# A minibinder interface with glycine cleavage system H protein

Target, glycine cleavage system H protein: MSVPTDRSYTAEHEWVLVDGSVATVGITEFAAEALGDVVFVQLPDVGAQLTAGEACGEIESTKSVSDLFAPVTGSVIEVNSAIDAGPETVNSDPYGAGWLFRVEIATAGELLDAAAYAALTSGE

Starting minibinder, 72 residues: QPRRFAFHYRFTTPEGKAVRKRLIEVLRKYRGAPREAEQEFFEEFKSILEEILPEEEAEDFAEYVTERMFEQ

Predicted starting complex, target first:
């Protein structure tokens, strides 16, 4: 299972791709496979204020449910509207089209690089 | 693959979000249920989807979810 090296990760299996002051957030392939077939994703609303480490959404699959945790503190500026129309995209392209929301960063949380995240999932 | 979903469903309106919440409740109610409950789940899930989707699209999605809920 490949872990992209161009972004950061949380211990809760979110990925964070930073471009300037904006973080794009999604879940890892590991998390998507563990969840199974994603059916619904409840994303934070645009304008919502997130606090790093706090739950900000939810992902429902046929087999389980998982909280979505904010990887950074900041304001939500965009959500991926395509996820509501095709939640299976989270499974099929978790690092690309399966992105979930974007945040204008106030403060970054405690983030892992790809190597640290890969070590975390291989130890589990 | 060729029919990932034959339709694009939308849960962006307040009505759609309320329907999605009810669908999640049904999903959770039947998670782990025995195969005997399959038809009951399908009918309940489909009927809720029909509040915001045409019957054919609601049926397609309900079939997709049901298959995966009760897959052995």
């Amino acid at each position: 299972m490949s872990v992209p090296t161009d972004r950061s990760y949380t211990a809760e299996h979110e990925w964070v791709l930073v471009d300037g002051s904006v973080a794009t957030v999604g879940i890892t392939e590991f998390a998507a496979e563990a969840l199974g077939d994603v059916v619904f994703v409840q994303l934070p609303d645009v304008g919502a204020q997130l606090t790093a480490g706090e739950a900000c959404g939810e992902i429902e699959s046929t087999k389980s449910v998982s909280d979505l945790f904010a990887p950074v503190t900041g304001s939500v500026i965009e959500v991926n509207s395509a996820i509501d129309a095709g939640p299976e995209t989270v499974n099929s392209d978790p690092y690309g089209a399966g992105w979930l929301f974007r945040v204008e960063i106030a403060t970054a949380g405690e983030l892992l690089d790809a190597a640290a995240y890969a070590a975390l999932t291989s130890g589990e | 693959q060729p029919r990932r979903f034959a339709f694009h469903y939308r849960f962006t309106t307040p009505e759609g979000k309320a329907v999605r919440k009810r669908l999640i409740e049904v999903l959770r109610k039947y998670r782990g249920a025995p195969r005997e409950a399959e038809q009951e789940f399908f009918e309940e899930f489909k009927s809720i989807l029909e509040e915001i989707l045409p019957e054919e699209e609601a049926e397609d999605f309900a079939e997709y979810v049901t298959e995966r809920m009760f897959e052995q």

The site centered on the target's hydrophobic strand residues Val39 and Phe40, bordered by acidic side chains and the Thr62–Ser64 loop. Binder Phe11, Leu23, Ile24, Phe45 and Phe61 gathered around target Phe40. Binder Arg20 formed a salt bridge with target Asp84, binder Arg28 with target Glu58 and Glu60, and binder Arg31 with target Glu60. All structures and binding outcomes here were computed, not measured.

## The Phe40 patch and its acidic border

Our calculations indicated that p.Phe5Asn/p.Ile24Val was roughly neutral toward complex formation, so the starting design remained the parent sequence, the best so far and the basis for further replacements. Binder position 5 lost only a glancing contact with target Glu88. In helix 2, valine still lay against target Phe40 and Glu60, suggesting that the shorter hydrophobic side chain could serve.

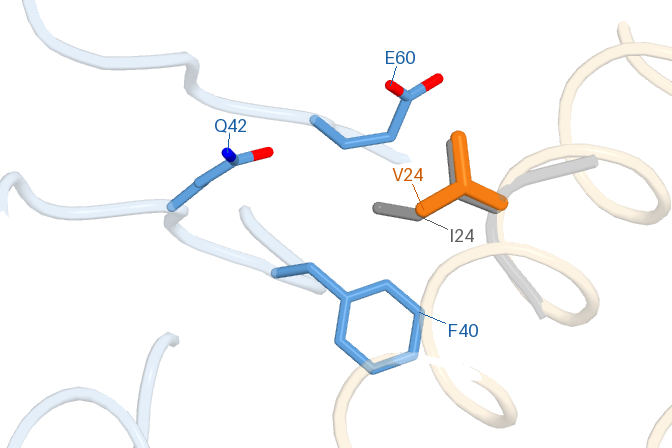
Binder p.Ile24Val beside target Phe40, Gln42 and Glu60, with the old side chain gray, the new one orange and target residues blue. Only one of the repeated predictions is pictured each time, with dashes for its possible hydrogen bonds; the discussion ignores those that don't recur across predictions.

For p.His8Leu/p.Phe11Asn, the predicted trend in binding was about flat, and the parent sequence stayed. In helix 1, binder position 8 still only grazed the target, while position 11 traded packing on target Phe40 for a hydrogen bond and packing with target Asp84. The polar gain may have offset the aromatic loss.

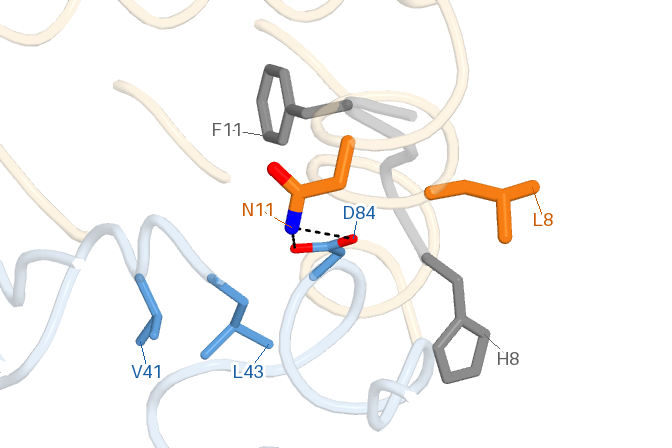
Binder p.His8Leu/p.Phe11Asn near target Val41, Leu43 and Asp84, with the old binder laid onto the new pose.

Consider p.Arg28Ile/p.Arg31Trp, which greatly worsened predicted binding and was dropped. These binder arginines had paired with the target's Glu58/Glu60 patch, and Arg31 had hydrogen-bonded to the target backbone from Ser61 to Lys63. No reliable pose emerged, plausibly because hydrophobic side chains could not supply the charge pairing.

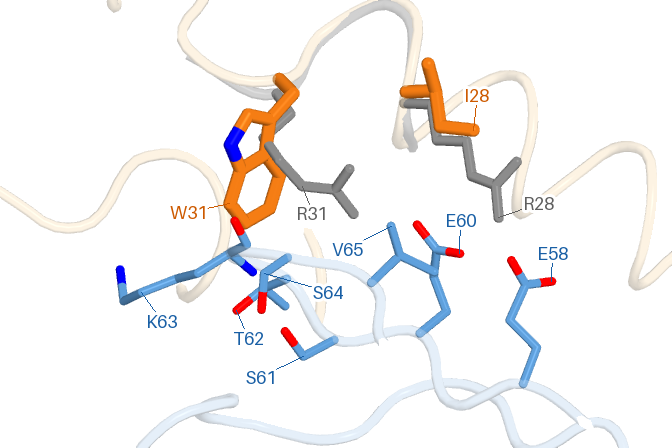
Binder p.Arg28Ile/p.Arg31Trp laid onto the earlier pose, near target Glu58 and Glu60 through Val65.

## The flanks at Ala85 and Thr62

Taken as a pair, p.His8Tyr/p.Tyr64Trp appeared to favor modelled binding strongly, and this design became the parent sequence. Where histidine had brushed target Ala85, binder Tyr8 packed against target Phe40, Ala85 and Pro87 and hydrogen-bonded to the Val39 backbone. In helix 4, binder Trp64 reached target Asp37 and Thr62, whereas tyrosine had made no lasting contact.

The pose shifted, removing the contacts of binder Phe45 with target Phe40, binder Val65 with target Val39, and binder Arg31 with the target Thr62 backbone. The larger rings presumably outweighed these losses, though their contributions were not separated.

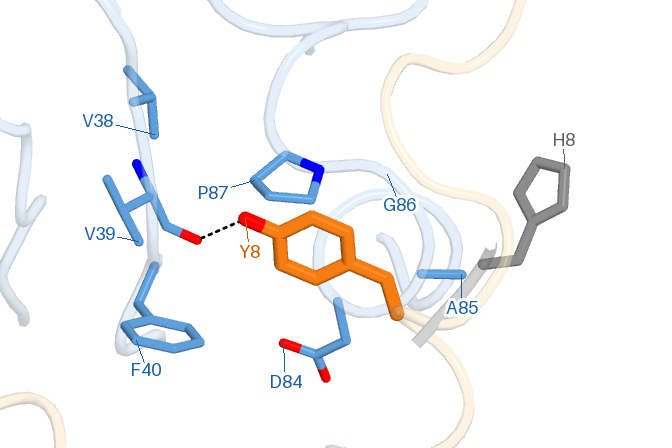
Binder p.His8Tyr near target Val39, Phe40, Ala85 and Pro87, with the old binder laid onto the new pose.

The p.Arg68Asn/p.Glu71Ala design was expected to bind far less tightly than the parent sequence and was set aside. Binder position 68, in helix 4, kept target Thr62 but lost its packing and salt bridge with target Asp37. Binder position 71 had no stable contact either way. The lost charge pair was the likelier cause, and new packing of binder Pro2 on target Asn91 did not compensate.

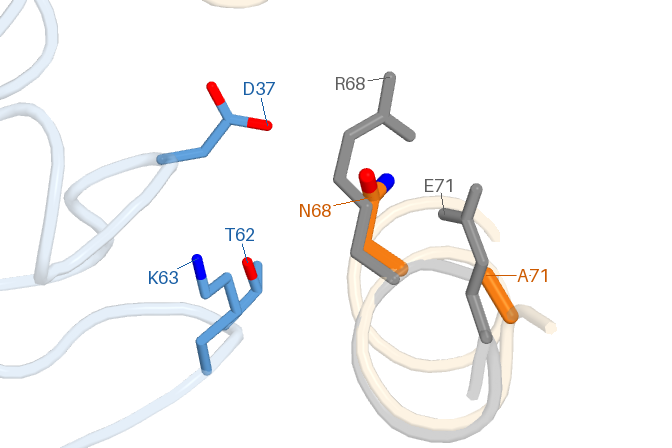
Binder p.Arg68Asn/p.Glu71Ala beside target Asp37, Thr62 and Lys63.

When the binder underwent p.Leu23His/p.Arg31Gln, its complex was predicted to form much less readily, and the parent sequence stood. Binder Leu23 had covered target Phe40, while binder Arg31 had paired with target Glu60 and bonded to the Ser61 and Ser64 backbone. The design could not be placed reliably. Added polarity beside the ring, lost charge, or both could have been responsible.

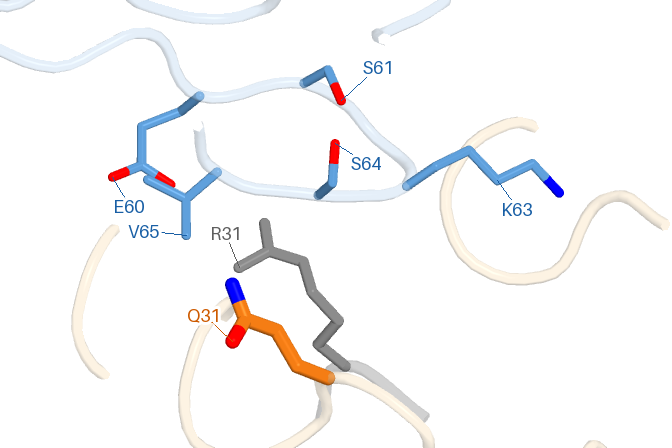
Binder p.Arg31Gln laid onto the earlier pose, near target Glu60, Ser61, Lys63 and Ser64.

Calculations indicated that p.Ile24Thr/p.Trp64Ser strongly disfavored complex formation, so neither replacement was kept. Binder Ile24 had touched target Phe40, Gln42 and Glu60, and binder Trp64 had covered target Asp37 and Thr62. The pose became uncertain, perhaps because the smaller, polar side chains offered too little packing surface.

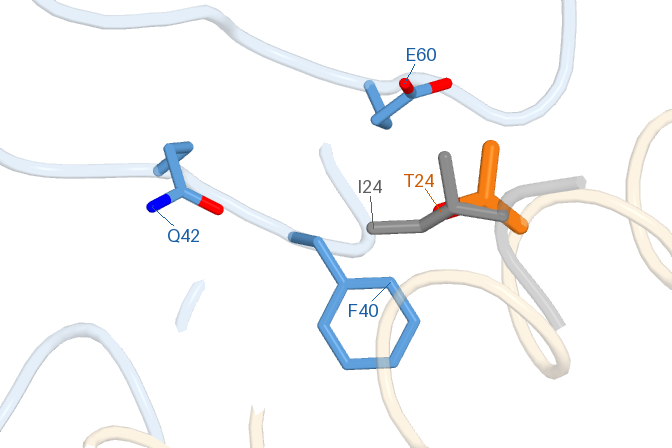
Binder p.Ile24Thr beside target Phe40, Gln42 and Glu60.

For p.Phe11Gln/p.Trp64His, the direction of predicted binding was sharply downward, and the design was discarded. It removed the binder's Phe11 ring from target Phe40 and shrank the ring facing target Asp37 and Thr62. Reduced packing was a reasonable explanation, but there was no dependable pose in which to check it.

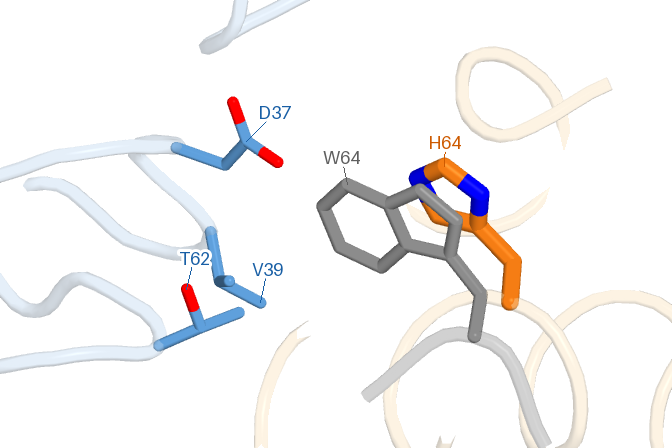
Binder p.Trp64His beside target Asp37, Val39 and Thr62.

Consider p.Tyr8Phe/p.Glu71Trp, which worsened computed binding and was not retained. Binder Phe8 preserved the packing on target Phe40, Ala85 and Pro87 but lacked the hydroxyl that had bonded to the Val39 backbone. Binder position 71 still had no regular partner, and binder Pro2 gained contact with target Asn91. This suggested that the hydroxyl mattered, although its removal was not tested alone.

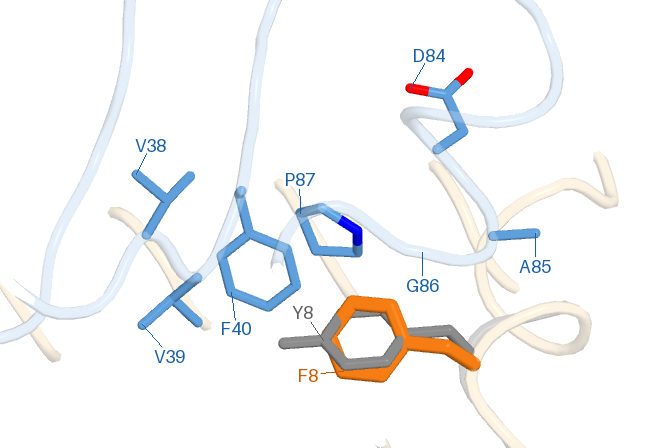
Binder p.Tyr8Phe beside target Val39, Phe40, Ala85 and Pro87.

With p.Phe11Glu/p.Arg31Asn, the complex was predicted to form far less readily, leaving the parent sequence in place. Binder Phe11 had rested on target Phe40, and binder Arg31 had engaged target Glu60 and the adjoining loop. No trustworthy pose was found. Adding an acid while removing a base probably suited this acidic site poorly.

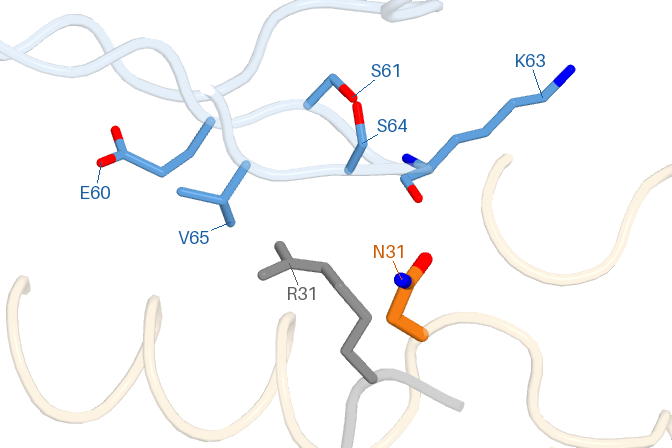
Binder p.Arg31Asn beside target Glu60, Ser61, Lys63 and Ser64.

## Binder helices 1 and 2 around target Val39 and Phe40

Taken together, p.Val26Ala/p.Leu27Met appeared to favor predicted binding, and the design became the parent sequence. Binder Leu27 had contacted target Phe40, whereas Met27 also reached Val39 and Glu60, and binder Arg28 gained packing on target Glu60. The longer, flexible methionine may have fitted this surface better. Binder position 26 made no persistent target contact, but an indirect contribution remained possible.

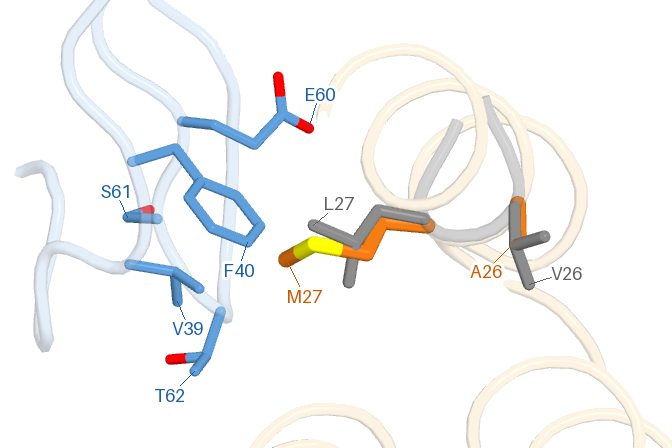
Binder p.Val26Ala/p.Leu27Met near target Val39, Phe40 and Glu60.

The p.Arg3His/p.Tyr8His design was expected to bind much less tightly than the new parent sequence and was dropped. Binder loop position 3 lost its packing and hydrogen bond at target Ala85. Binder His8 kept target Ala85 and Pro87 but lost Phe40 and the Val39 backbone, apparently lacking tyrosine's reach.

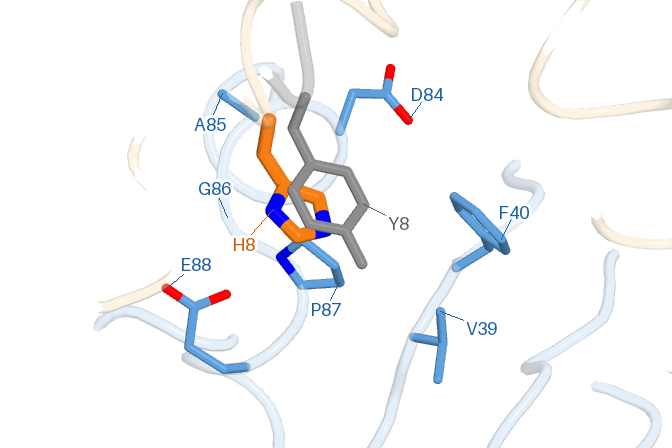
Binder p.Tyr8His near target Val39, Phe40, Ala85 and Pro87.

When the binder carried p.Thr12Asn/p.Met27Trp, the modelled complex formed far less readily, and neither replacement was adopted. Binder Thr12 had lain against target Asp84, and binder Met27 against target Val39, Phe40 and Glu60. A rigid indole may have been too bulky at position 27, but without a credible pose the cause stayed open.

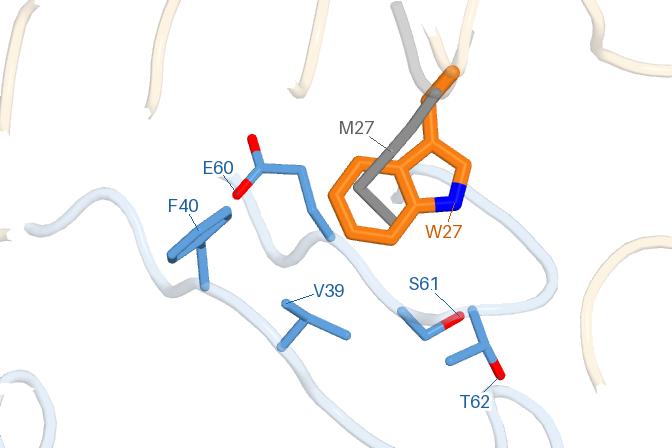
Binder p.Met27Trp near target Val39, Phe40 and Glu60.

Our calculations indicated that p.Phe5Met/p.Phe11Val heavily disfavored complex formation, so the parent sequence stayed. Binder Phe5 had skimmed target Ala85 and binder Phe11 had met target Phe40, but neither new residue held a contact. Binder Phe7 now touched target Phe40, while binder Arg4 lost its backbone hydrogen bond to target Glu88 and binder Thr12 left target Asp84. Valine may have been too short to keep helix 1 seated.

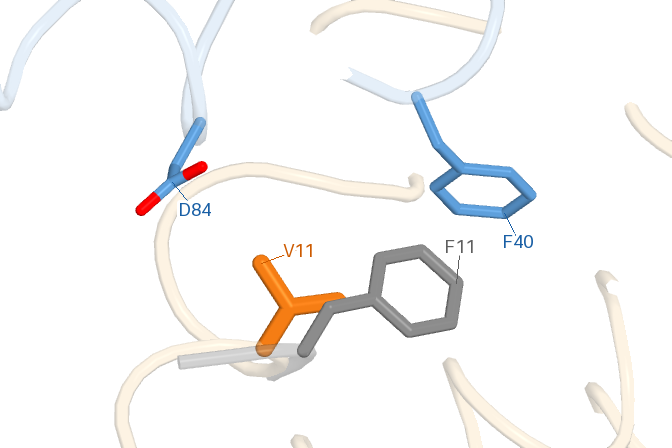
Binder p.Phe11Val near target Phe40 and Asp84.

For p.Tyr8His/p.Glu15Arg, computed binding moved steeply downward, and the design was set aside. Binder His8 again retained target Ala85 and Pro87 while losing Phe40 and the Val39 hydrogen bond. Binder position 15 had no consistent contact in either form, which pointed to position 8, although the charge reversal could have contributed.

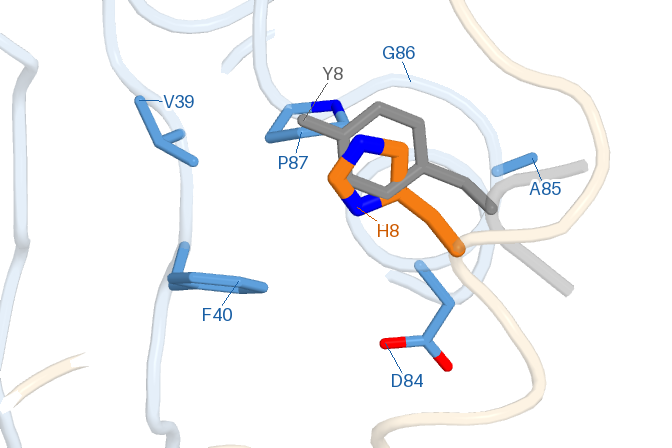
Binder p.Tyr8His beside target Val39, Phe40 and Asp84 through Pro87.

Consider p.Tyr8His/p.Met27Leu, which greatly weakened predicted binding and was not kept. Binder His8 only brushed target Ser81, Asp84 and Ala85. Binder Arg4 lost its bond to target Glu88, and binder Thr12 and Arg28 lost packing on target Asp84 and Glu60, respectively. Binder Leu27 reached the same target residues as methionine had, making the loss of tyrosine the likelier explanation.

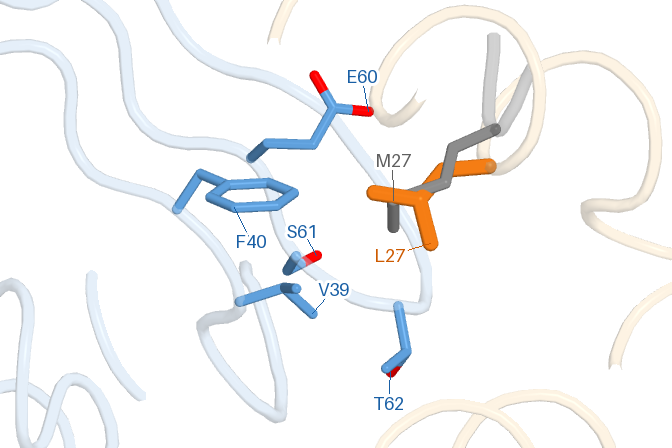
Binder p.Met27Leu beside target Val39, Phe40 and Glu60.

## The whole interface

The best design carried p.His8Tyr/p.Val26Ala/p.Leu27Met/p.Tyr64Trp. It was predicted to bind far better than the start, with a confidently modelled interface.

Final sequence: QPRRFAFYYRFTTPEGKAVRKRLIEAMRKYRGAPREAEQEFFEEFKSILEEILPEEEAEDFAEWVTERMFEQ

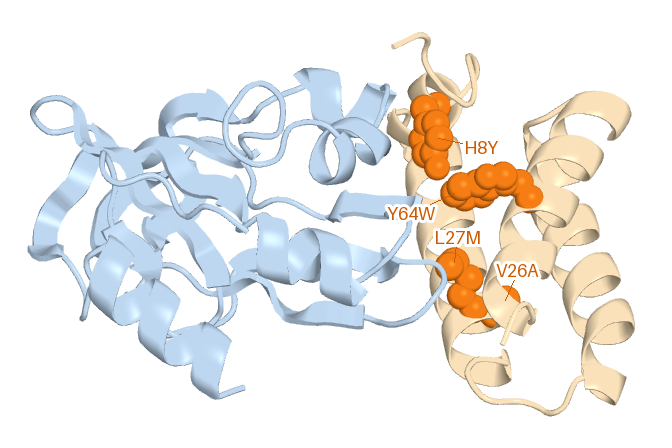
The final complex, with the target pale blue, the binder pale orange and side chains that differ from the start as orange spheres.

The predictions favored hydrophobic cover for target Val39 and Phe40, supplied by binder Phe11, Leu23, Ile24, Met27 and Phe61. On the flanks, they favored tyrosine at binder position 8, combining ring packing with a hydrogen bond to the target backbone, and a broad aromatic at binder position 64 against target Asp37 and Thr62. Binder arginines 20, 28, 31 and 68 matched the acidic border, and in the final model binder Glu71 paired with target Lys63.

Because replacements came in pairs, preferences at single positions remained inferences. Binder Val24 and Asn11 were each tolerated in designs made from the starting sequence, where both held target contacts. Otherwise, the predictions favored avoiding neutral replacements for binder Arg28, Arg31 and Arg68, histidine or phenylalanine in place of Tyr8, small or polar side chains at 11, 23, 24 and 64, and a bulky ring at 27.